Q: The target is a SnoaL-like domain protein from Rhodobacterales: MNPKEIMQKYFISFERGDWEDFRNLHSHNVIVHLNGIHKLSGRYSGFTDFMDNLVSKISTIFPKKFSVTPLKMINEDNEIFIHAIVLADRLEAYFAYRATIENGKIAKLWIYSDSQKLANSFQT

The starting minibinder is: MKPLSELPRPERRAVIEQQIRDLKEIRAAVARFIRLNAGNPQAVREELEMYDAIERALARLRAKL

A model of the two together, with the target as the first chain:
């Protein structure tokens, strides 16, 4: 799979909750960053940390649906840059992503949310 | 999609030029994030890092033309 196909499957598997497929796209030692200053912001080291402490919590906060739709994906060398729109209950926001692909796996991932909108959406 | 090295040169150039245009759009989106978060030093720092990464990627794409 080329880097664009990897990231397309990332968003599809995340939206569908196909967590085995989602796991298989990542290096075990993936580093994930989420921007901002809120309860989910920070650095997640390894896929298990990312899954348990960010992805699972997003599913809990937005139990019905948290959809991410890529609008543009640009691959350059082993990097991919993404502009996306996120839709969930009480959330409509643009996100940007930067990822590095190594050995056919996501090795590093930066998620750049509209941090104010995302923080506000935590209040239900 | 085929690797860029397998495309005829005019097609390869057109693909790279479209990548540059699209990446400039992402840069513009990140610039908007920077403006929206100007009062939040942590958020601006991270968005500035993304902006710089995009600038480096643009430089590499331009070198391939």
């Amino acid at each position: 799979m080329n880097p664009k196909e990897i990231m397309q499957k990332y968003f599809i598997s995340f939206e569908r909750g196909d967590w085995e497929d989602f796991r298989n796209l990542h290096s075990h030692n993936v580093i994930v960053h989420l921007n901002g200053i809120h309860k989910l912001s920070g650095r997640y080291s390894g896929f298990t940390d990312f899954m348990d402490n960010l992805v699972s919590k997003i599913s809990t906060i937005f139990p019905k649906k948290f959809s991410v739709t890529p609008l543009k994906m640009i691959n350059e060398d082993n990097e991919i840059f993404i502009h996306a729109i996120v839709l969930a209950d009480r959330l409509e926001a643009y996100f940007a992503y930067r990822a590095t692909i190594e050995n056919g796996k996501i090795a590093k991932l930066w998620i750049y949310s509209d941090s104010q909108k995302l923080a506000n959406s935590f209040q239900t | 999609m085929k690797p860029l090295s397998e495309l005829p040169r005019p097609e390869r150039r057109a693909v790279i030029e479209q990548q540059i245009r699209d990446l400039k759009e992402i840069r513009a989106a990140v610039a908007r994030f920077i403006r929206l978060n100007a009062g939040n030093p942590q958020a601006v720092r991270e968005e500035l890092e993304m902006y710089d990464a995009i600038e480096r990627a643009l430089a590499r794409l331009r070198a391939k033309l």

A: All structures and outcomes here are model predictions, not experimental results.

Q: Binder Leu23 and Ile26 both rest on target Ile74 and Phe81, with Ile26 also touching Lys72 and Ile82. After L23V and I26E, is predicted binding up, down or flat?

A: Down, with no reliable pose. Shrinking one hydrophobic side chain and charging the other probably spoils a nonpolar patch.

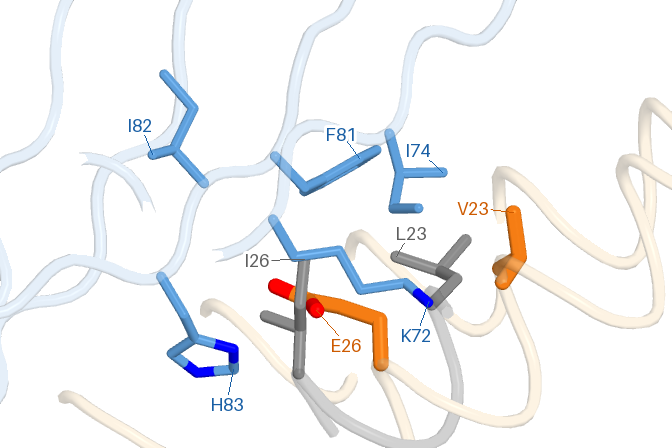
I26E and L23V near target Ile74 and Phe81, with old side chains gray, new ones orange and target residues blue. Throughout, dashed lines are the polar contacts of just the one model drawn; the description keeps to bonds found in a majority of the models.

Q: Binder Phe33 touches target Tyr94 and Phe95, and binder Glu47 hydrogen-bonds to target Asn35. Do F33W and E47R improve affinity?

A: No, predicted affinity is poorer. The binder's placement is uncertain, and either the larger ring or the charge reversal could be responsible.

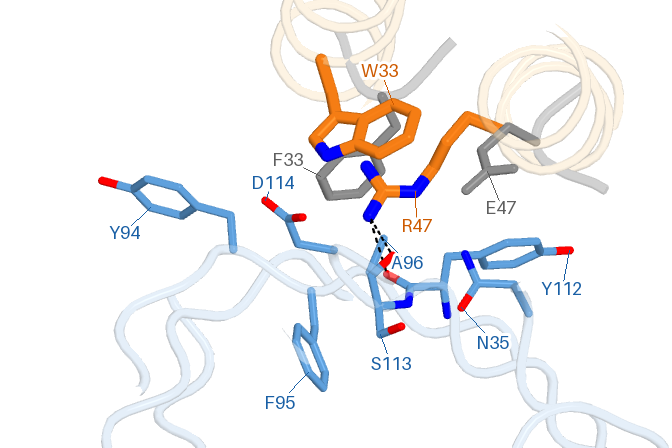
F33W and E47R near target Asn35, Tyr94 and Phe95.

Q: What do E47K and K64R do, given Glu47's bond to target Asn35 and Lys64's salt bridges to target Glu76 and Asp77?

A: They greatly loosen the predicted interaction, leaving no dependable pose. Arginine keeps lysine's charge, so suspicion leans toward position 47.

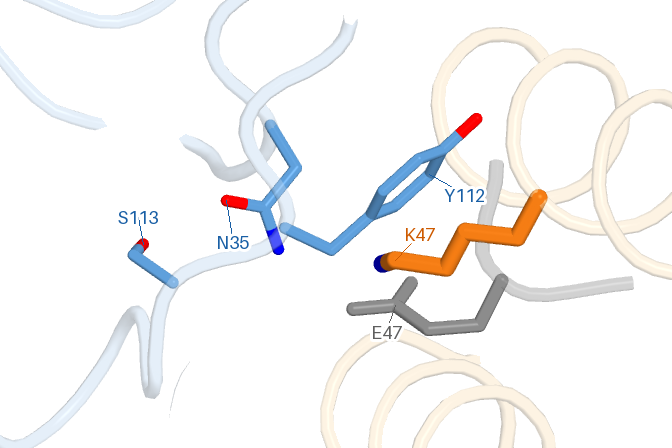
E47K near target Asn35 and Tyr112.

Q: Binder Gln19 hydrogen-bonds to target Asn75's backbone, and binder Glu46 leans on target Asn35. Does the Q19M, E46G variant bind more tightly?

A: Yes, it is predicted to, and it becomes the working design. Met19 only grazes the target, but Gly46's backbone hydrogen-bonds to target Tyr112, which binder Glu47 now touches. Losing a side chain may let the second helix approach more closely.

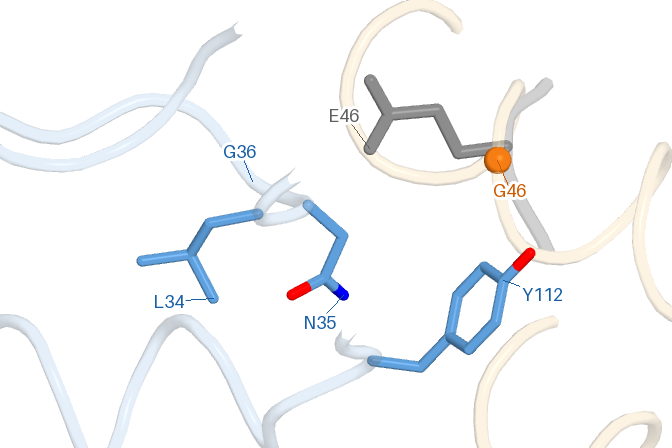
E46G near target Asn35, Gly36 and Tyr112.

Q: Binder Asp22 touches target Ile74 and salt-bridges Lys72, while binder Ala29 and Leu61 meet target His83 and Glu76. Should I prioritize D22N, A29S and L61K?

A: No, predicted binding falls steeply, and no clear pose emerges. Neutralizing Asp22 plausibly hurts, though the other substitutions may contribute.

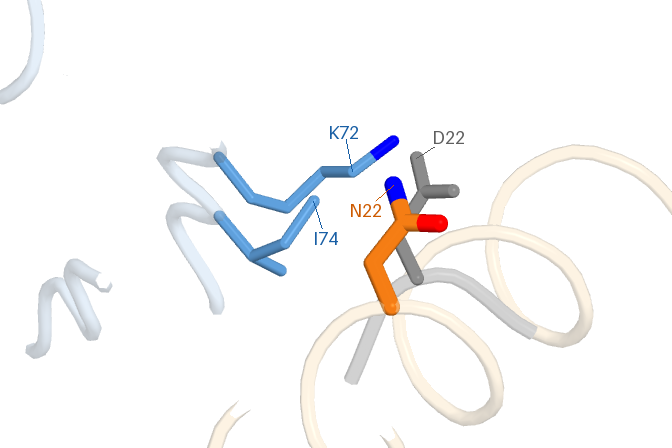
D22N, laid onto the earlier design's pose, near target Lys72 and Ile74.

Q: Binder Ile26 touches target Lys72, Phe81 and Ile82; binder Met50 covers target Ala96, Arg98 and Tyr112; Gln42 has no lasting partner. Will I26Y, Q42L and M50S bind worse?

A: Yes, worse in the prediction. Tyr26 hydrogen-bonds to target His83 and Tyr97, Ser50 bonds to target Arg98 and Tyr112, and Leu42 stays free. Binder Ala29 loses target His83, and binder Arg60 its bridge to target Glu79. The new bonds may not repay these losses and methionine's missing bulk.

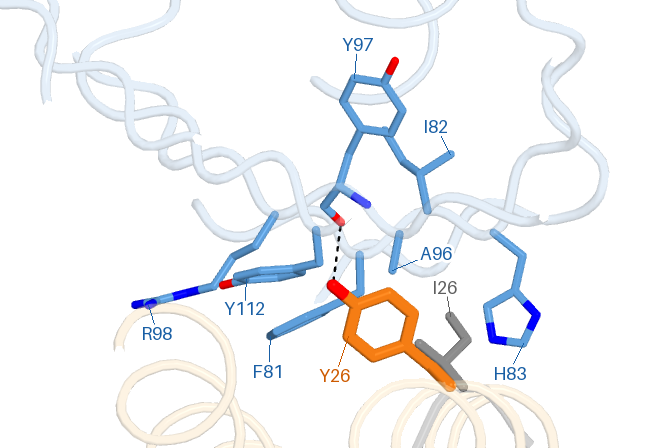
I26Y near target Phe81, His83 and Tyr97.

Q: Binder Phe33 lies against target Tyr94, Phe95, Ala96 and Tyr112, binder Ala53 against target Phe81 and Arg98, and binder Leu61 against target Glu76. Which way does binding go with F33M, A53K and L61Q?

A: Far down in the prediction, without a trustworthy pose. Lys53 could crowd and repel target Arg98, but its effect isn't isolated.

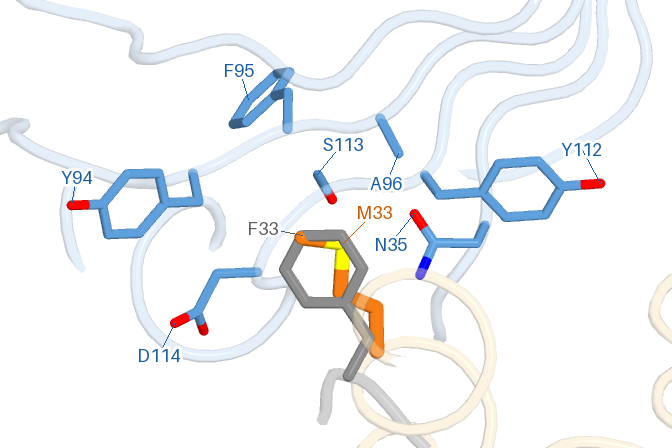
F33M near target Tyr94, Phe95 and Tyr112.

Q: Phe33 has those same contacts, Gln42 is free, and binder Ala43 touches target Ile37. Do F33L, Q42K and A43V improve affinity?

A: Yes, predicted affinity is far better, making this the working design. Leu33 settles on target Tyr112 and Asp114, and Lys42 brushes target Asn35. Val43 meets target Gly36 and Ile37 and bonds through its backbone to Asn35, which loses its bond to binder Glu47. Binder Asn40 also reaches target Ile37. A closer fit along this loop may explain the shared gain.

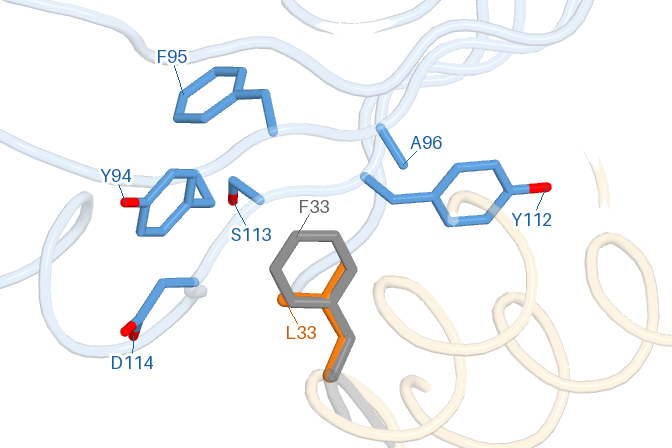
F33L near target Tyr94, Tyr112 and Asp114.

Q: Binder Glu25 salt-bridges target Lys72, binder Leu33 sits on target Tyr112 and Asp114, and binder Glu47 skims target Asn35, Tyr112 and Ser113. What do E25M, L33F and E47F do?

A: They loosen the modelled interaction sharply. Met25 touches target Lys72 without pairing charges, Phe33 returns to target Tyr94, and Phe47 meets target Tyr112. Val43's backbone bond disappears. The lost salt bridge and two bulky rings may all cost something.

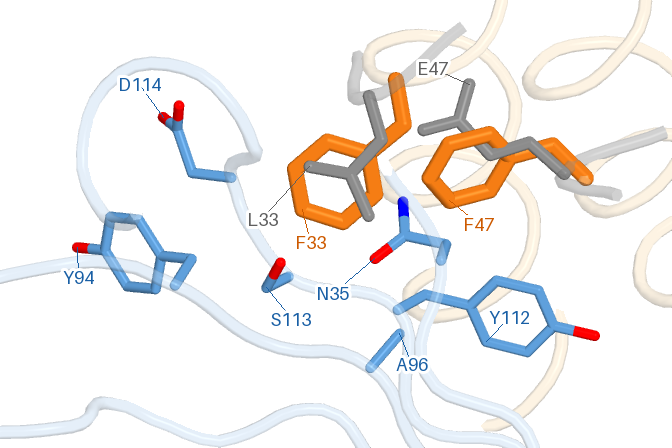
L33F and E47F near target Asn35, Tyr94 and Tyr112.

Q: Binder Leu36 grazes target Asp114, binder Ala57 fits against target Glu76 and Phe81, and binder Arg60 salt-bridges target Glu76 and Glu79. Is binding tighter with L36K, A57L and R60Y?

A: No, it is computed to be much weaker, with the pose unresolved. Crowding at 57 and lost charge at 60 are plausible causes.

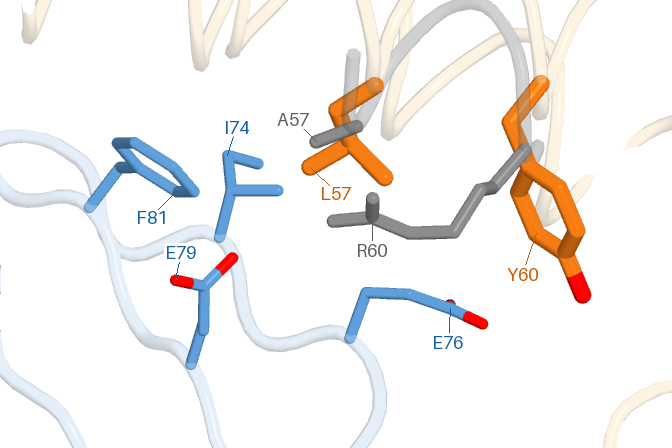
A57L and R60Y near target Glu76, Glu79 and Phe81.

Q: Binder Ala38 is free, Val43 holds target Asn35, Gly36 and Ile37, and Glu47 makes only light contact. Are A38R, V43E and E47D worth prioritizing?

A: No, predicted binding falls. Arg38 stays free, Glu43 hydrogen-bonds to target Asn35, Gly36 and Ser115, and Asp47 to target Tyr112. These bonds may not offset stripping water from the acids and losing valine's contact with target Ile37.

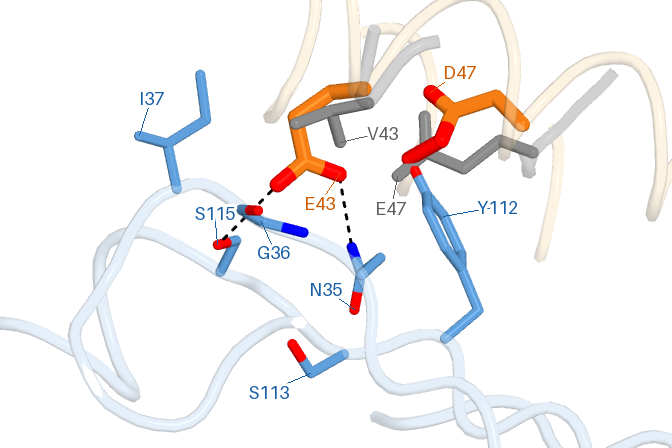
V43E and E47D near target Asn35, Ile37, Tyr112 and Ser115.

Q: Binder Met19 brushes target Ile74 and Asn75, and binder Lys42 brushes target Asn35. Will M19P and K42L bind worse?

A: Yes, the prediction is worse. Pro19 takes up contact with target Ile74 while binder Ile26 loses it, and Leu42 finds no partner. Proline may distort the first helix.

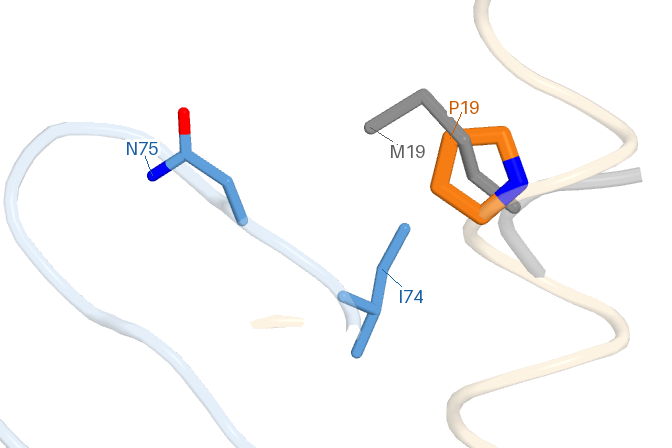
M19P near target Ile74 and Asn75.

Q: Binder Asp22 pairs with target Lys72, binder Arg32 grazes target His83, and binder Ala57 abuts target Glu76 and Phe81. Up, down or flat for D22R, R32H and A57F?

A: Sharply down in the prediction, with no credible placement. Arg22 would face a like charge, and Phe57 probably lacks room.

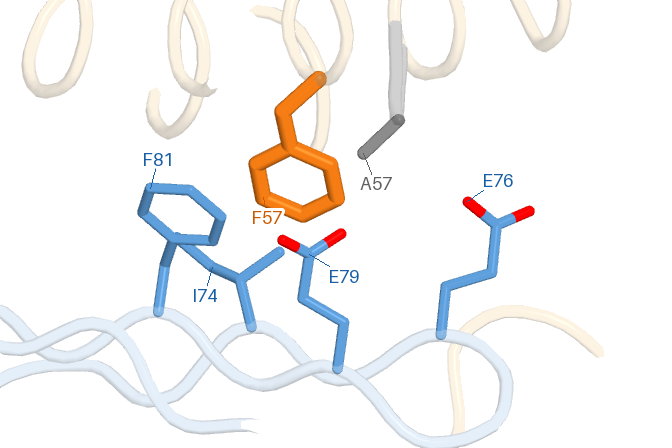
A57F near target Glu76 and Phe81.

Q: Binder Asp22 and Leu23 cover target Lys72, Ile74 and Phe81, and binder Leu61 touches target Glu76. Is affinity better with D22A, L23V and L61H?

A: No, expected affinity is far poorer, and the pose is uncertain. Removing a salt bridge while trimming the neighboring hydrophobic contact may be to blame.

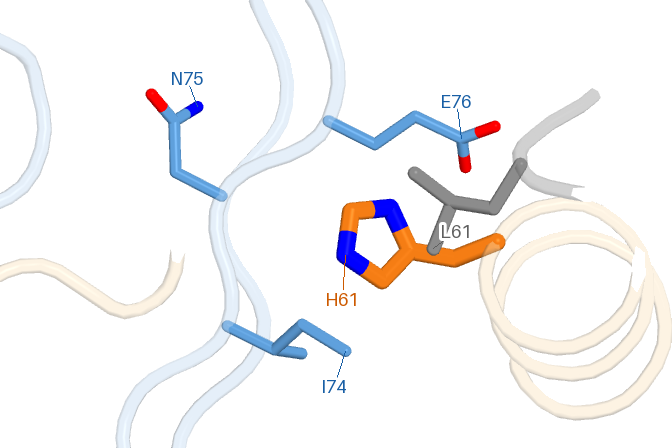
L61H near target Ile74, Asn75 and Glu76.

Q: Binder Pro8 and Val15 make no steady contact, and Gly46 bonds to target Tyr112. What do P8S, V15A and G46Q do?

A: Nothing notable; the predicted interaction holds, and the working design stays. Ser8 and Ala15 remain free. Gln46 touches target Asn35 and bonds to Gly36's backbone, and binder Glu47 regains its bond to target Asn35. This may offset the weakened hold of binder Asn40 and Val43 on that loop.

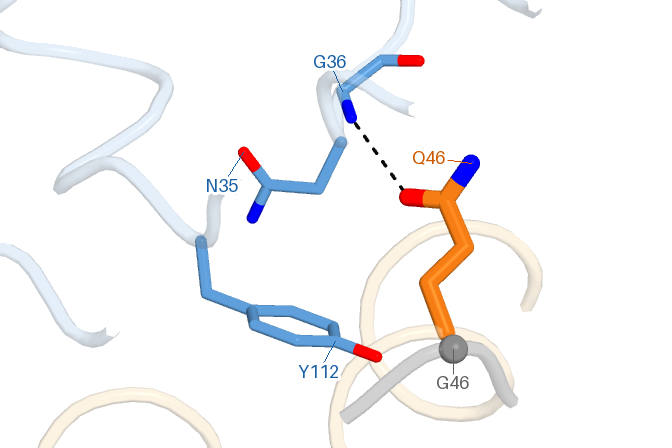
G46Q near target Asn35, Gly36 and Tyr112.

Q: Binder Met19 skims target Ile74 and Asn75, binder Arg32 skims target His83, and binder Arg60 bridges target Glu76 and Glu79. Does the M19S, R32Q, R60I variant bind more tightly?

A: No, much less tightly by prediction. Ser19 grazes target Ile74, Gln32 loses contact, and Ile60 touches target Glu76 but cannot form salt bridges, the likeliest cost.

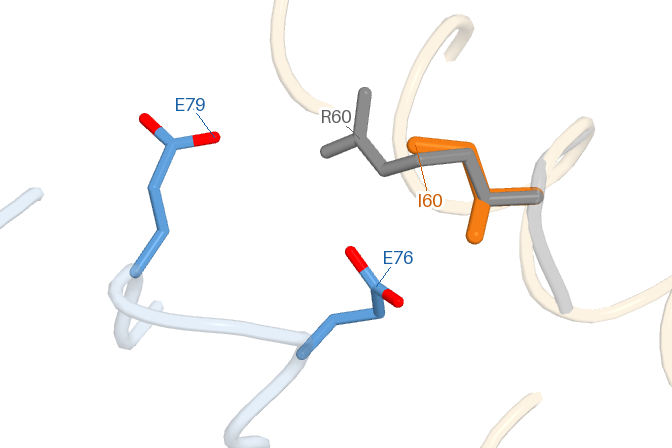
R60I near target Glu76 and Glu79.

Q: Binder Glu17 is free, and Ala29 rests on target His83. Should I prioritize E17Q and A29G?

A: There is no particular reason to; predicted binding is about the same, so neither is kept. Gln17 stays free, Gly29 hardly reaches target His83, and Gly46's bond disappears. Binder Ile26 gains target Met73 and His83, perhaps compensating.

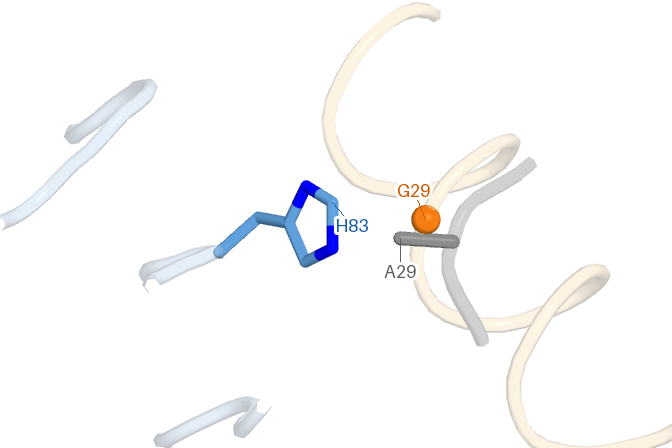
A29G near target His83.

Q: Binder Met19 lightly touches target Ile74 and Asn75, while binder Ile26 nestles among target Lys72, Ile74, Phe81 and Ile82. Will M19Q and I26A bind worse?

A: Yes, far worse in the prediction, with no convincing pose. The starting design accommodates Gln19, so the gap left by Ala26 is the likelier cause.

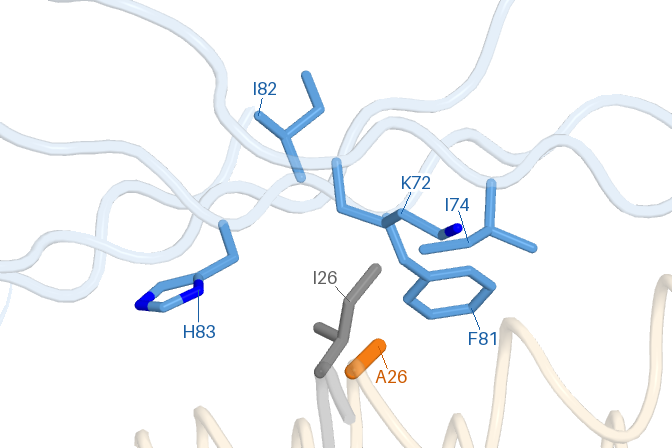
I26A near target Ile74, Phe81 and Ile82.

Q: Which design is best overall?

A: The one carrying Q19M, F33L, Q42K, A43V and E46G, predicted to bind far better than the start, with a confidently modelled interface: MKPLSELPRPERRAVIEQMIRDLKEIRAAVARLIRLNAGNPKVVRGELEMYDAIERALARLRAKL

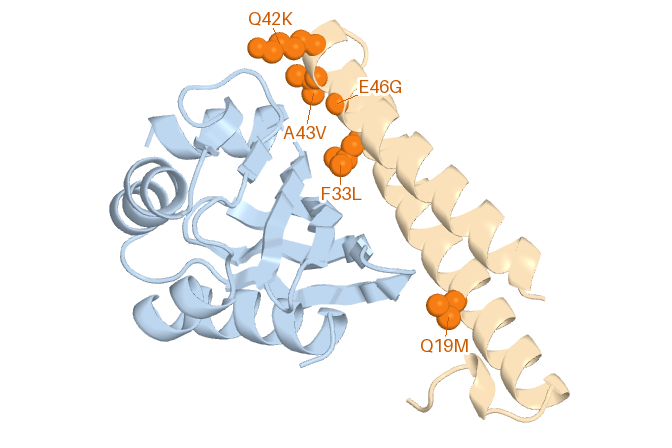
The final complex, with the target pale blue, the binder pale orange and side chains that differ from the start as orange spheres.

Q: What does this target want from a binder?

A: The predictions favor a hydrophobic center over target Ile74 and Phe81, built from binder Leu23, Ile26, Met50 and Ile54, with small alanines at 53 and 57. Complementary charges flank it: binder Asp22 and Glu25 for target Lys72, and binder Arg60 and Lys64 for target Glu76, with Arg60 also reaching Glu79. Near target Tyr112 and the Asn35 to Ile37 loop, they favor binder Leu33 and Val43, with either glycine or glutamine tolerated at 46.

Since substitutions come in groups, individual preferences remain inferences. The predictions argue against shrinking or charging the hydrophobic center, enlarging 53 or 57, removing the flanking charges, putting proline at 19 or a positive charge at 47, and trading nonpolar contact for extra hydrogen bonds.